# Side-chain replacements in an antibody against a DUF2442 domain-containing protein

The target was a DUF2442 domain-containing protein: MYPSVIKVTAETDYQIVVEFDNKESGILDLKPYLTVGVFRKLADPAVFNTVKVSFDTVEWANGVDLDPEFIYDKCIKKQSGQRLEGGVSLS

The starting antibody Fv, with its heavy and light chains each numbered sequentially: VH: QVQLVQSGAEVKKPGASVKVSCKASGYTLTRSLIHWVRQAPGQGLEWMGRIEYDDGETKYAPRLQDRVTMTRDTSTSTVYMELSSLRSEDTAVYYCARDFRRRYEFYWGQGTTVTVSS VL: DVVMTQSPLSLPVTLGQPASISCKSSQSLLPIIVENGLHWFQQRPGQSPRRLIYKFSKRASGVPDRFSGSGSGTDFTLKISRVEAEDVGVYYCMQLLGLPYTFGQGTRLEIK

Predicted starting complex, target first:
């Protein structure tokens, strides 16, 4: 079973910062999916910014969610102490 | 054994309200979404809305949002659905369903028949 | 709203033969990247529905292995490899991705 999401923050440019219960964190870029199916509604920043932790994953107010395995596999994981804009490090 | 037990059948006149309860037996509803779904006689299933049990946040079907209210009482492990301004087309069996995604559990109550007639 | 369209709406089947039910969504459900996605429910005569399939292809606990789900994007299929008398009922697909959540119209399976 893949790690569970325990914290999520919406960032600029349709990115989310996620923290997992295995102490890893990362950034997931959602831009590639915003033109596809039900994800098109996330292109509205008012909707995109509603993201919250839901059980072991993330969910937006319109009911769209993500597979936690997908989140973990696709996010760019932080493995160093380097800081990014907004205080998130990438590796 | 996990069960959702709903309140009994109701007969109502047009313009009245009905409040249906759905109680967990043998477990808690924590970390659950509770859906309400209705089925008119001989018809398919219609999603009415859901309530997040832990924080009480609700989402309603747009066609019903002006008439439906969903609440929960965590002290009794019970959720409620209230539908106001009843019409004859609201005659249906009303189901609650527990959606516990993390454990991939989805269970339905036994249904509550609501009949709206003059 | 995401519209779910089932076919056929009525499905008479001879006992022991396979059955196949189609469900099409008006928008892609992206079953690989979403957790909640597409579900299949069975409602036997006079009973509450029960879930057969979640995440388009996963069998729920206690569901016989003659039931299988498949599909991707907008096209989903429920198959019963050998229909038994207890399989009589109405089958619904449901999307739980975009609000409002929506069901297909139902497919009534009968033994002919």
């Amino acid at each position: 079973m893949y790690p569970s999401v325990i914290k999520v923050t919406a960032e600029t440019d349709y990115q989310i910062v996620v923290e997992f219960d295995n102490k890893e964190s990362g950034i997931l870029d959602l831009k590639p999916y915003l033109t596809v199916g039900v994800f098109r509604k996330l292109a509205d920043p008012a909707v995109f910014n509603t993201v919250k932790v839901s059980f072991d994953t993330v969910e937006w107010a319109n009911g769209v969610d993500l597979d936690p395995e997908f989140i973990y596999d696709k996010c760019i994981k932080k493995q160093s102490g380097q800081r990014l804009e907004g205080g998130v490090s990438l590796s | 054994q996990v069960q959702l037990v709903q309140s009994g059948a109701e007969v109502k006149k047009p313009g009245a309200s009905v409040k249906v309860s759905c109680k967990a037996s043998g477990y808690t509803l924590t970390r659950s979404l509770i859906h309400w779904v209705r089925q008119a006689p001989g018809q398919g299933l219609e999603w009415m809305g859901r309530i997040e049990y832990d924080d009480g946040e609700t989402k309603y079907a747009p066609r019903l949002q002006d008439r439906v209210t969903m609440t929960r009482d965590t002290s009794t492990s019970t959720v409620y659905m209230e539908l106001s301004s009843l019409r004859s087309e609201d005659t249906a069996v009303y189901y609650c369903a527990r959606d516990f995604r993390r454990r991939y559990e989805f269970y339905w109550g036994q249904g509550t028949t609501v009949t709206v007639s003059s | 709203d995401v519209v779910m369209t089932q076919s056929p709406l009525s499905l008479p089947v001879t006992l022991g033969q396979p059955a196949s039910i189609s469900c099409k969504s008006s928008q892609s459900l992206l079953p690989i990247i979403v957790e909640n996605g597409l579900h299949w429910f069975q409602q036997r005569p006079g009973q509450s529905p029960r879930r057969l399939i979640y995440k388009f292809s996963k069998r729920a606990s206690g569901v016989p292995d003659r039931f299988s789900g498949s599909g991707s994007g907008t096209d989903f299929t429920l198959k019963i490899s050998r229909v038994e008398a207890e399989d009589v009922g109405v089958y619904y697909c449901m999307q739980l991705l975009g609000l409002p959540y929506t069901f297909g119209q139902g497919t009534r399976l009968e033994i002919k």

All structures and shifts in binding described here came from computation, not from experiment.

## Light L97V

The first variant shortened light Leu97, in CDR-L3, to valine. The leucine rested against target Val38 and Val64, and its backbone hydrogen-bonded to that of Val64.

The replacement was computed to be favorable, and this variant became the reference, the design on which the next ones were built and judged. Valine kept the backbone bond and the Val38 contact but no longer packed against Val64. Perhaps the shorter side chain fitted more easily, though the contacts did not explain the gain.

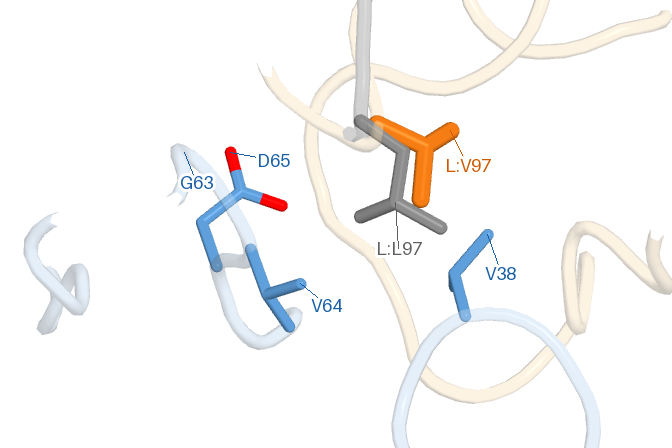
Light L97V, with the old side chain in gray, the new one in orange, and target Val38, Gly63, Val64 and Asp65 in blue. Here and below, any dashes link polar atoms that lie close in one sampled model; some don't hold up in repeat predictions, and the text doesn't count them.

## Light N36S

In CDR-L1, light Asn36 hydrogen-bonded to target Asp65 through both backbone and side chain. With serine in its place, predicted binding was essentially unchanged, and asparagine stayed. Serine made the same kinds of bonds, so a small, neutral polar group seemed sufficient.

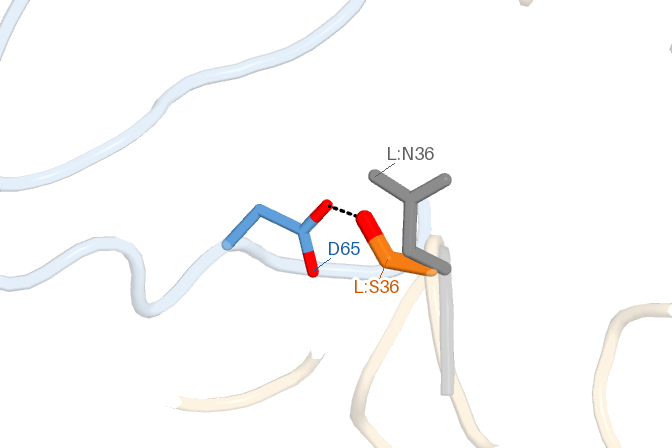
Light N36S beside target Asp65.

## Light Y101M

Light Tyr101, in CDR-L3, only grazed target Glu59 and Gly63. Changing it to methionine made the antibody less likely to bind, by the model. Methionine found no lasting contact with the target. Losing so faint a touch hardly explained the result; the ring may have helped support the surrounding loops.

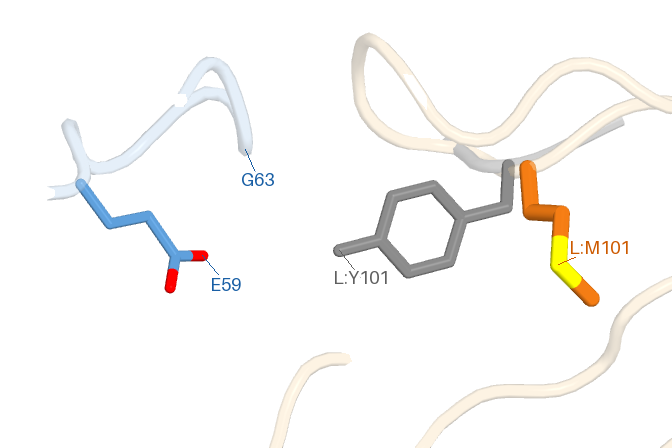
Light Y101M with target Glu59 and Gly63.

## Light G98E

In the same loop, light Gly98 brushed target Asn62 and Gly63. Glutamate here was predicted to stabilize the complex, and it joined Val97 in the reference.

The new side chain formed a salt bridge with target Lys41, hydrogen-bonded to Asn62, and lay against Val38, Lys41 and Val64. Reaching a complementary charge probably outweighed losses elsewhere, including the salt bridge from heavy Glu52 to target Lys52.

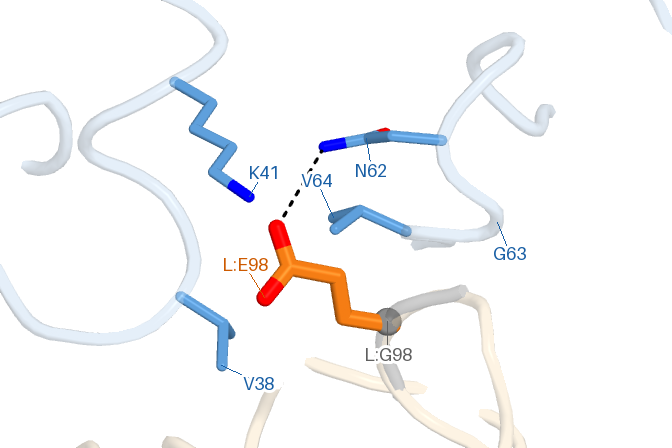
Light G98E among target Val38, Lys41, Asn62, Gly63 and Val64.

## Light K55I

Isoleucine then replaced light Lys55, a CDR-L2 residue that formed a salt bridge with target Asp67. By the model, this variant was far less likely to bind. Isoleucine, shorter and uncharged, made no consistent target contact, and leaving the aspartate without that positive partner was the likely cost.

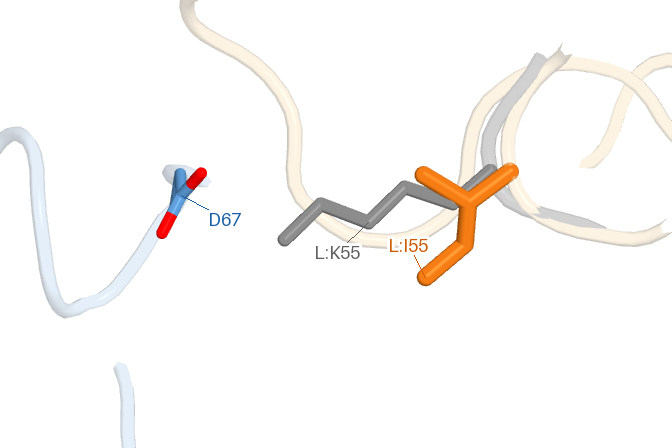
Light K55I and target Asp67.

## Light N36D

Light Asn36, whose backbone hydrogen-bonded to target Asp65 in the reference, was changed to aspartate. The replacement was computed to be strongly unfavorable. The bond disappeared, leaving only a glancing contact. Since neutral serine had been tolerated and aspartate resembles asparagine in shape, repulsion between the carboxylates was the probable cause.

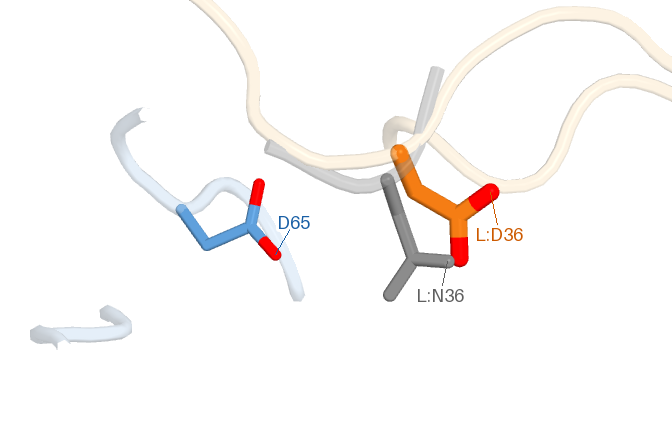
Light N36D beside target Asp65.

## Light E35P

Its neighbor, light Glu35, sat near the like charges of target Asp56 and Asp67, leaned on Pro68, and made a backbone hydrogen bond to Asp65. Proline in this position was predicted to destabilize the complex severely.

The ring packed along target Asp65 through Pro68, but light residues 35 and 36 both lost their backbone bonds to Asp65. Proline has no amide hydrogen to donate, and that presumably mattered more than removing the charge.

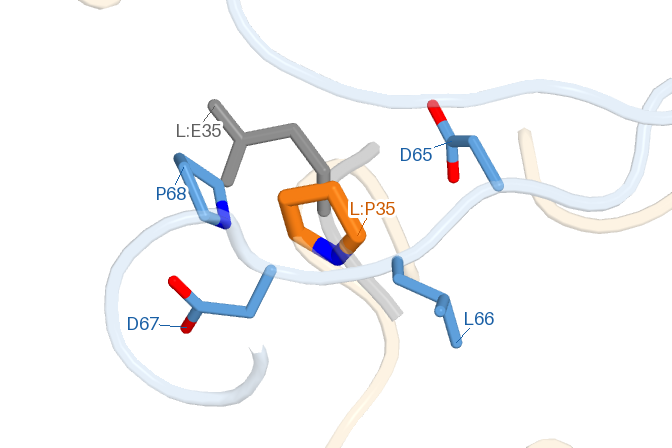
Light E35P along target Asp65, Leu66, Asp67 and Pro68.

## Light E98L

Back in CDR-L3, leucine replaced light Glu98, which paired with target Lys41, hydrogen-bonded to Asn62 and touched Val38 and Val64. This was computed to be unfavorable, so glutamate remained. Leucine lay against target Val38 and Asn62 without the polar bonds, suggesting that the site rewarded charge and hydrogen bonding beyond simply filling space.

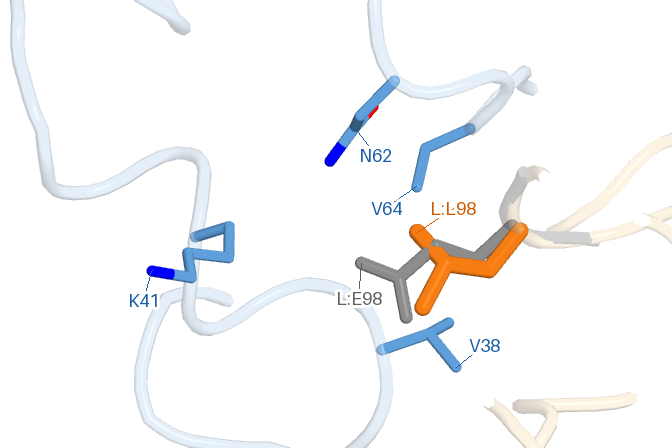
Light E98L with target Val38, Lys41, Asn62 and Val64.

## Light S28Y

Light Ser28, in CDR-L1, shared a main-chain hydrogen bond with target Val38. A tyrosine variant was about as likely to bind, by the model, and was not carried forward. It preserved the bond and added contact with target Val36, but that extra packing apparently offered little.

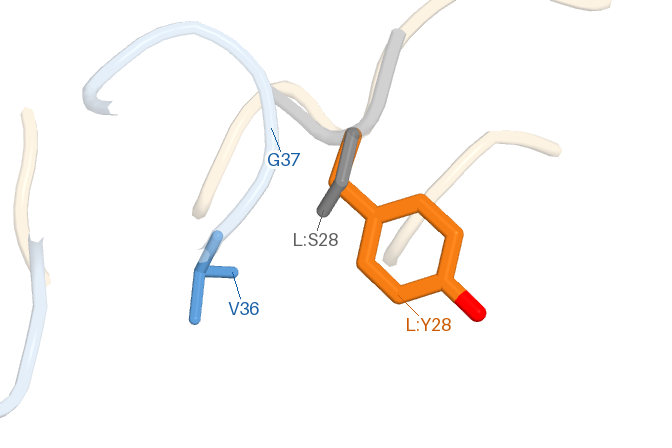
Light S28Y near target Val36 and Gly37.

## Light L30F

Further along, light Leu30 nestled against target Val36 and Phe39. Phenylalanine was computed to be neutral here, and the reference kept leucine. The ring touched the same residues, so this nonpolar patch seemed to accept either side chain.

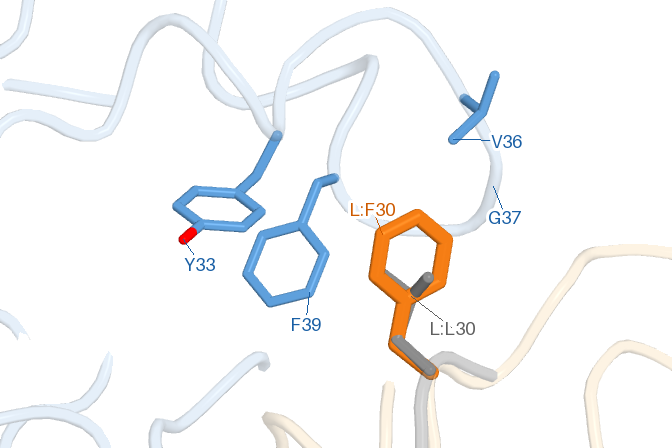
Light L30F among target Tyr33, Val36, Gly37 and Phe39.

## Heavy K59D

In CDR-H2, heavy Lys59 donated a hydrogen bond to the backbone of target Ala61. Reversing its charge with aspartate was predicted to destabilize the complex greatly.

Aspartate held no stable target contact, and nearby heavy Glu57 lost its salt bridge to target Lys52. A short carboxylate cannot stand in for lysine as a donor, and it may also have disturbed the local balance of charge.

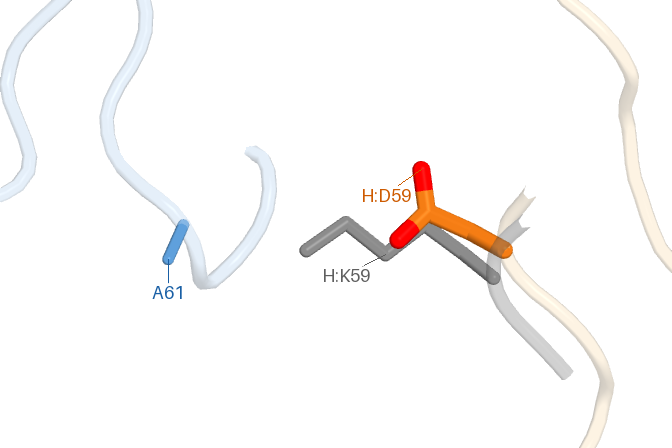
Heavy K59D and target Ala61.

## Light E35T

Threonine was next at light Glu35, which still lay near target Asp56 and Asp67, touched Pro68 and bonded to Asp65. The model rated this variant less likely to bind.

Threonine retained the backbone bond and added hydrogen bonds to target Asp65 and the main chain of Leu66, while light Asn36 lost its backbone bond to Asp65. These contacts gave no clear explanation, but removing the negative charge was evidently not enough.

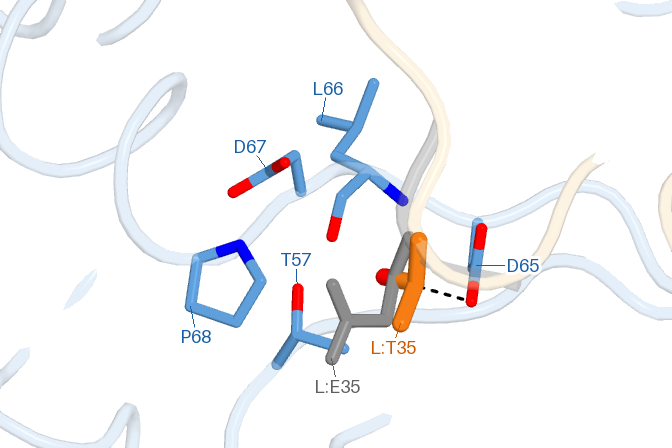
Light E35T with target Thr57, Asp65, Leu66, Asp67 and Pro68.

## Light E35R

The same light Glu35, amid the same target aspartates, was then changed to arginine. This replacement was predicted to stabilize the complex and entered the reference alongside light Val97 and Glu98.

Arginine formed a salt bridge with target Asp56, kept the backbone bond to Asp65, and packed against Asp65 and Pro68. Heavy Arg101 also gained a salt bridge to target Asp65, but it had done so with proline and threonine too. The likelier advantage was turning repulsion into attraction while preserving this residue's backbone bond.

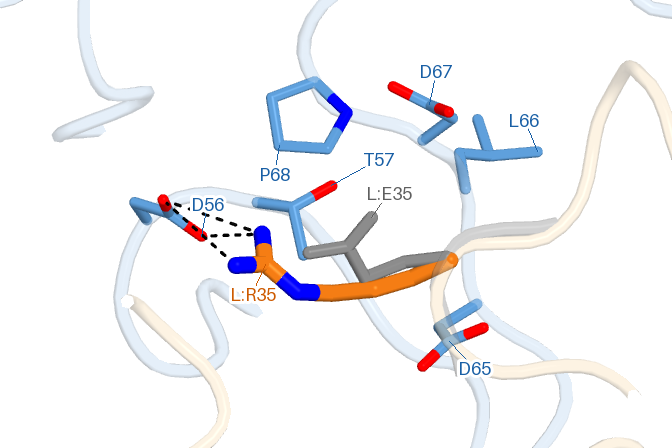
Light E35R with target Asp56, Thr57, Asp65, Leu66, Asp67 and Pro68.

## Heavy R101N

Heavy Arg101, in CDR-H3, now lay against target Phe55 and paired with Asp65. Exchanging it for asparagine was computed to be highly unfavorable. Asparagine scarcely reached Phe55 and made no salt bridge, so both the length and the charge of arginine probably mattered.

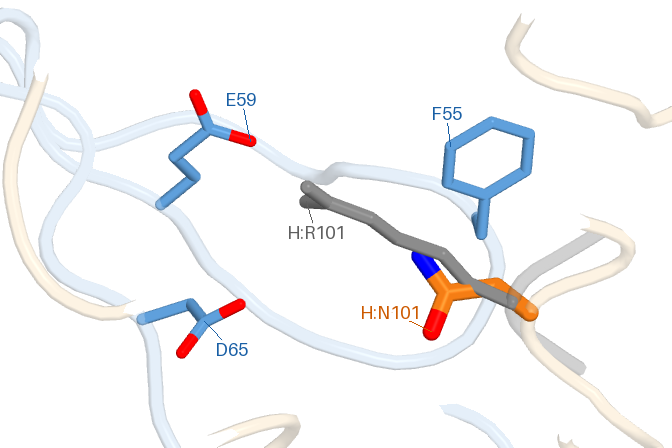
Heavy R101N near target Phe55, Glu59 and Asp65.

## Light L29V

Light Leu29, in CDR-L1, made only marginal contact with target Val38. Valine left the predicted stability about the same and was not adopted. It packed more closely on Val38 while light Leu30 lost contact with target Phe39, and these shifts may have canceled out.

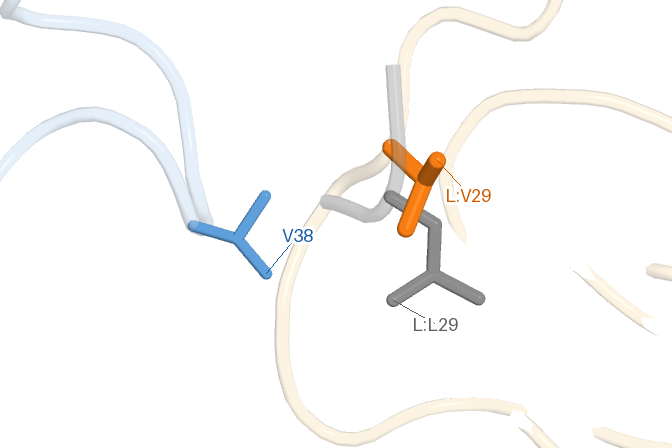
Light L29V beside target Val38.

## Light I33T

In the same loop, light Ile33 sat against target Tyr33, Phe39 and Phe70, with a main-chain hydrogen bond to Asp67. Threonine made no appreciable difference to predicted binding, and isoleucine stayed. The backbone bond and Phe70 contact survived, which suggested that the wider aromatic packing was dispensable.

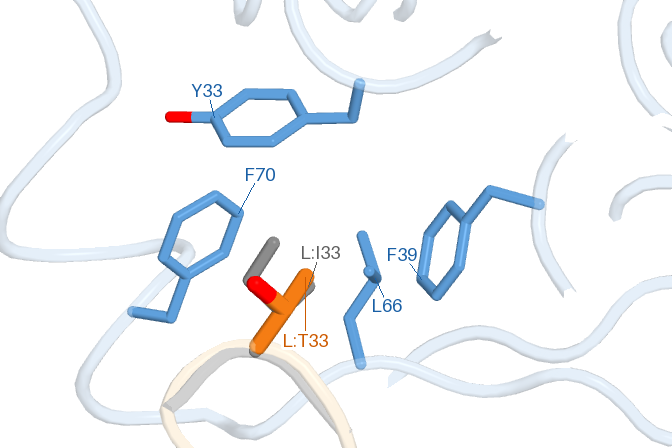
Light I33T among target Tyr33, Phe39, Leu66 and Phe70.

## Light L29I

Light Leu29, still just skimming target Val38, was also changed to isoleucine. The model found this variant neither more nor less likely to bind, so the reference stood. Isoleucine had no persistent target contact, consistent with a side chain that contributed little to the interface.

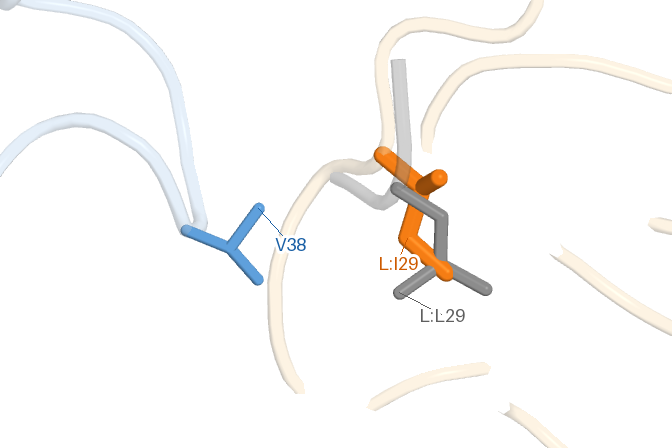
Light L29I beside target Val38.

## Light Q27Y

Light Gln27, in CDR-L1, touched target Gly37 and hydrogen-bonded to Arg40. Its replacement by tyrosine was computed to be roughly neutral and was not kept. The ring packed against both residues without the hydrogen bond. Meanwhile, light Glu98 gained a salt bridge to target Arg40 and lost its bond to Asn62, plausibly an even trade overall.

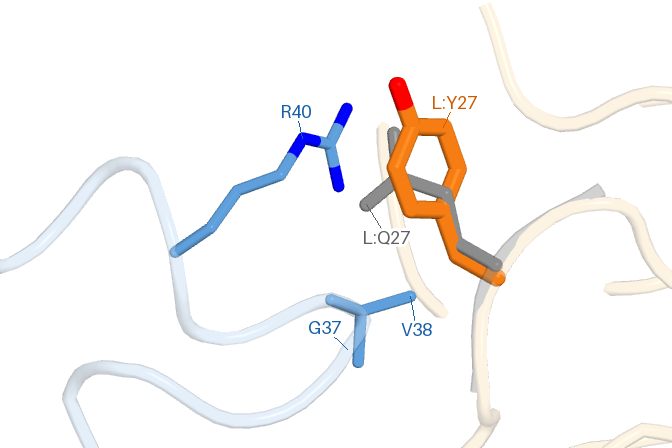
Light Q27Y with target Gly37, Val38 and Arg40.

## Light E35R, L97V and G98E together

The best design of the series carried these three replacements and was, by the model, far more likely to bind than the starting antibody. Its interface was predicted with confidence.

Its sequence was: VH: QVQLVQSGAEVKKPGASVKVSCKASGYTLTRSLIHWVRQAPGQGLEWMGRIEYDDGETKYAPRLQDRVTMTRDTSTSTVYMELSSLRSEDTAVYYCARDFRRRYEFYWGQGTTVTVSS VL: DVVMTQSPLSLPVTLGQPASISCKSSQSLLPIIVRNGLHWFQQRPGQSPRRLIYKFSKRASGVPDRFSGSGSGTDFTLKISRVEAEDVGVYYCMQLVELPYTFGQGTRLEIK

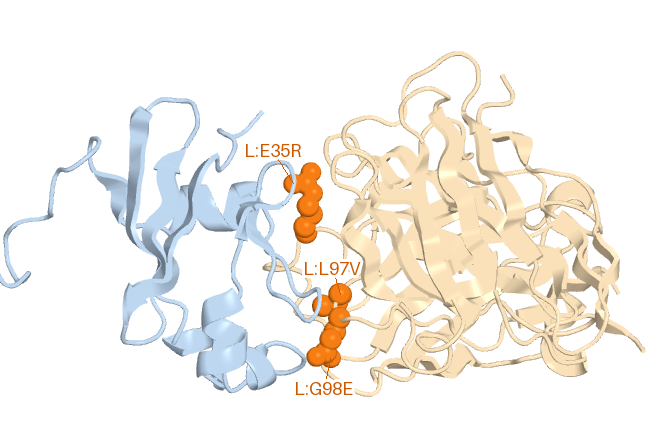
The whole final complex, with the target in pale blue, the antibody in pale orange, and light E35R, L97V and G98E as orange spheres.

So what did this target want from a binder? Above all, the predictions favored long, positive side chains facing its aspartates: light Arg35 at target Asp56, heavy Arg101 at Asp65 and against Phe55, and light Lys55 at Asp67. They also favored a long donor, heavy Lys59, at the backbone of target Ala61, and an acid, light Glu98, opposite target Lys41.

Around those charges, the model preferred compact light Val97 against target Val38, tyrosine over methionine at light 101, and a neutral polar residue at light 36. Light positions 27 to 30 and 33 tolerated the replacements tried, and larger rings at 27, 28 and 30 brought no predicted gain.

The predictions argued against giving up those lysines and arginines, placing acids at light 35 or 36, trading light Glu98 for a purely hydrophobic contact, or using proline where the backbone donated a hydrogen bond to target Asp65.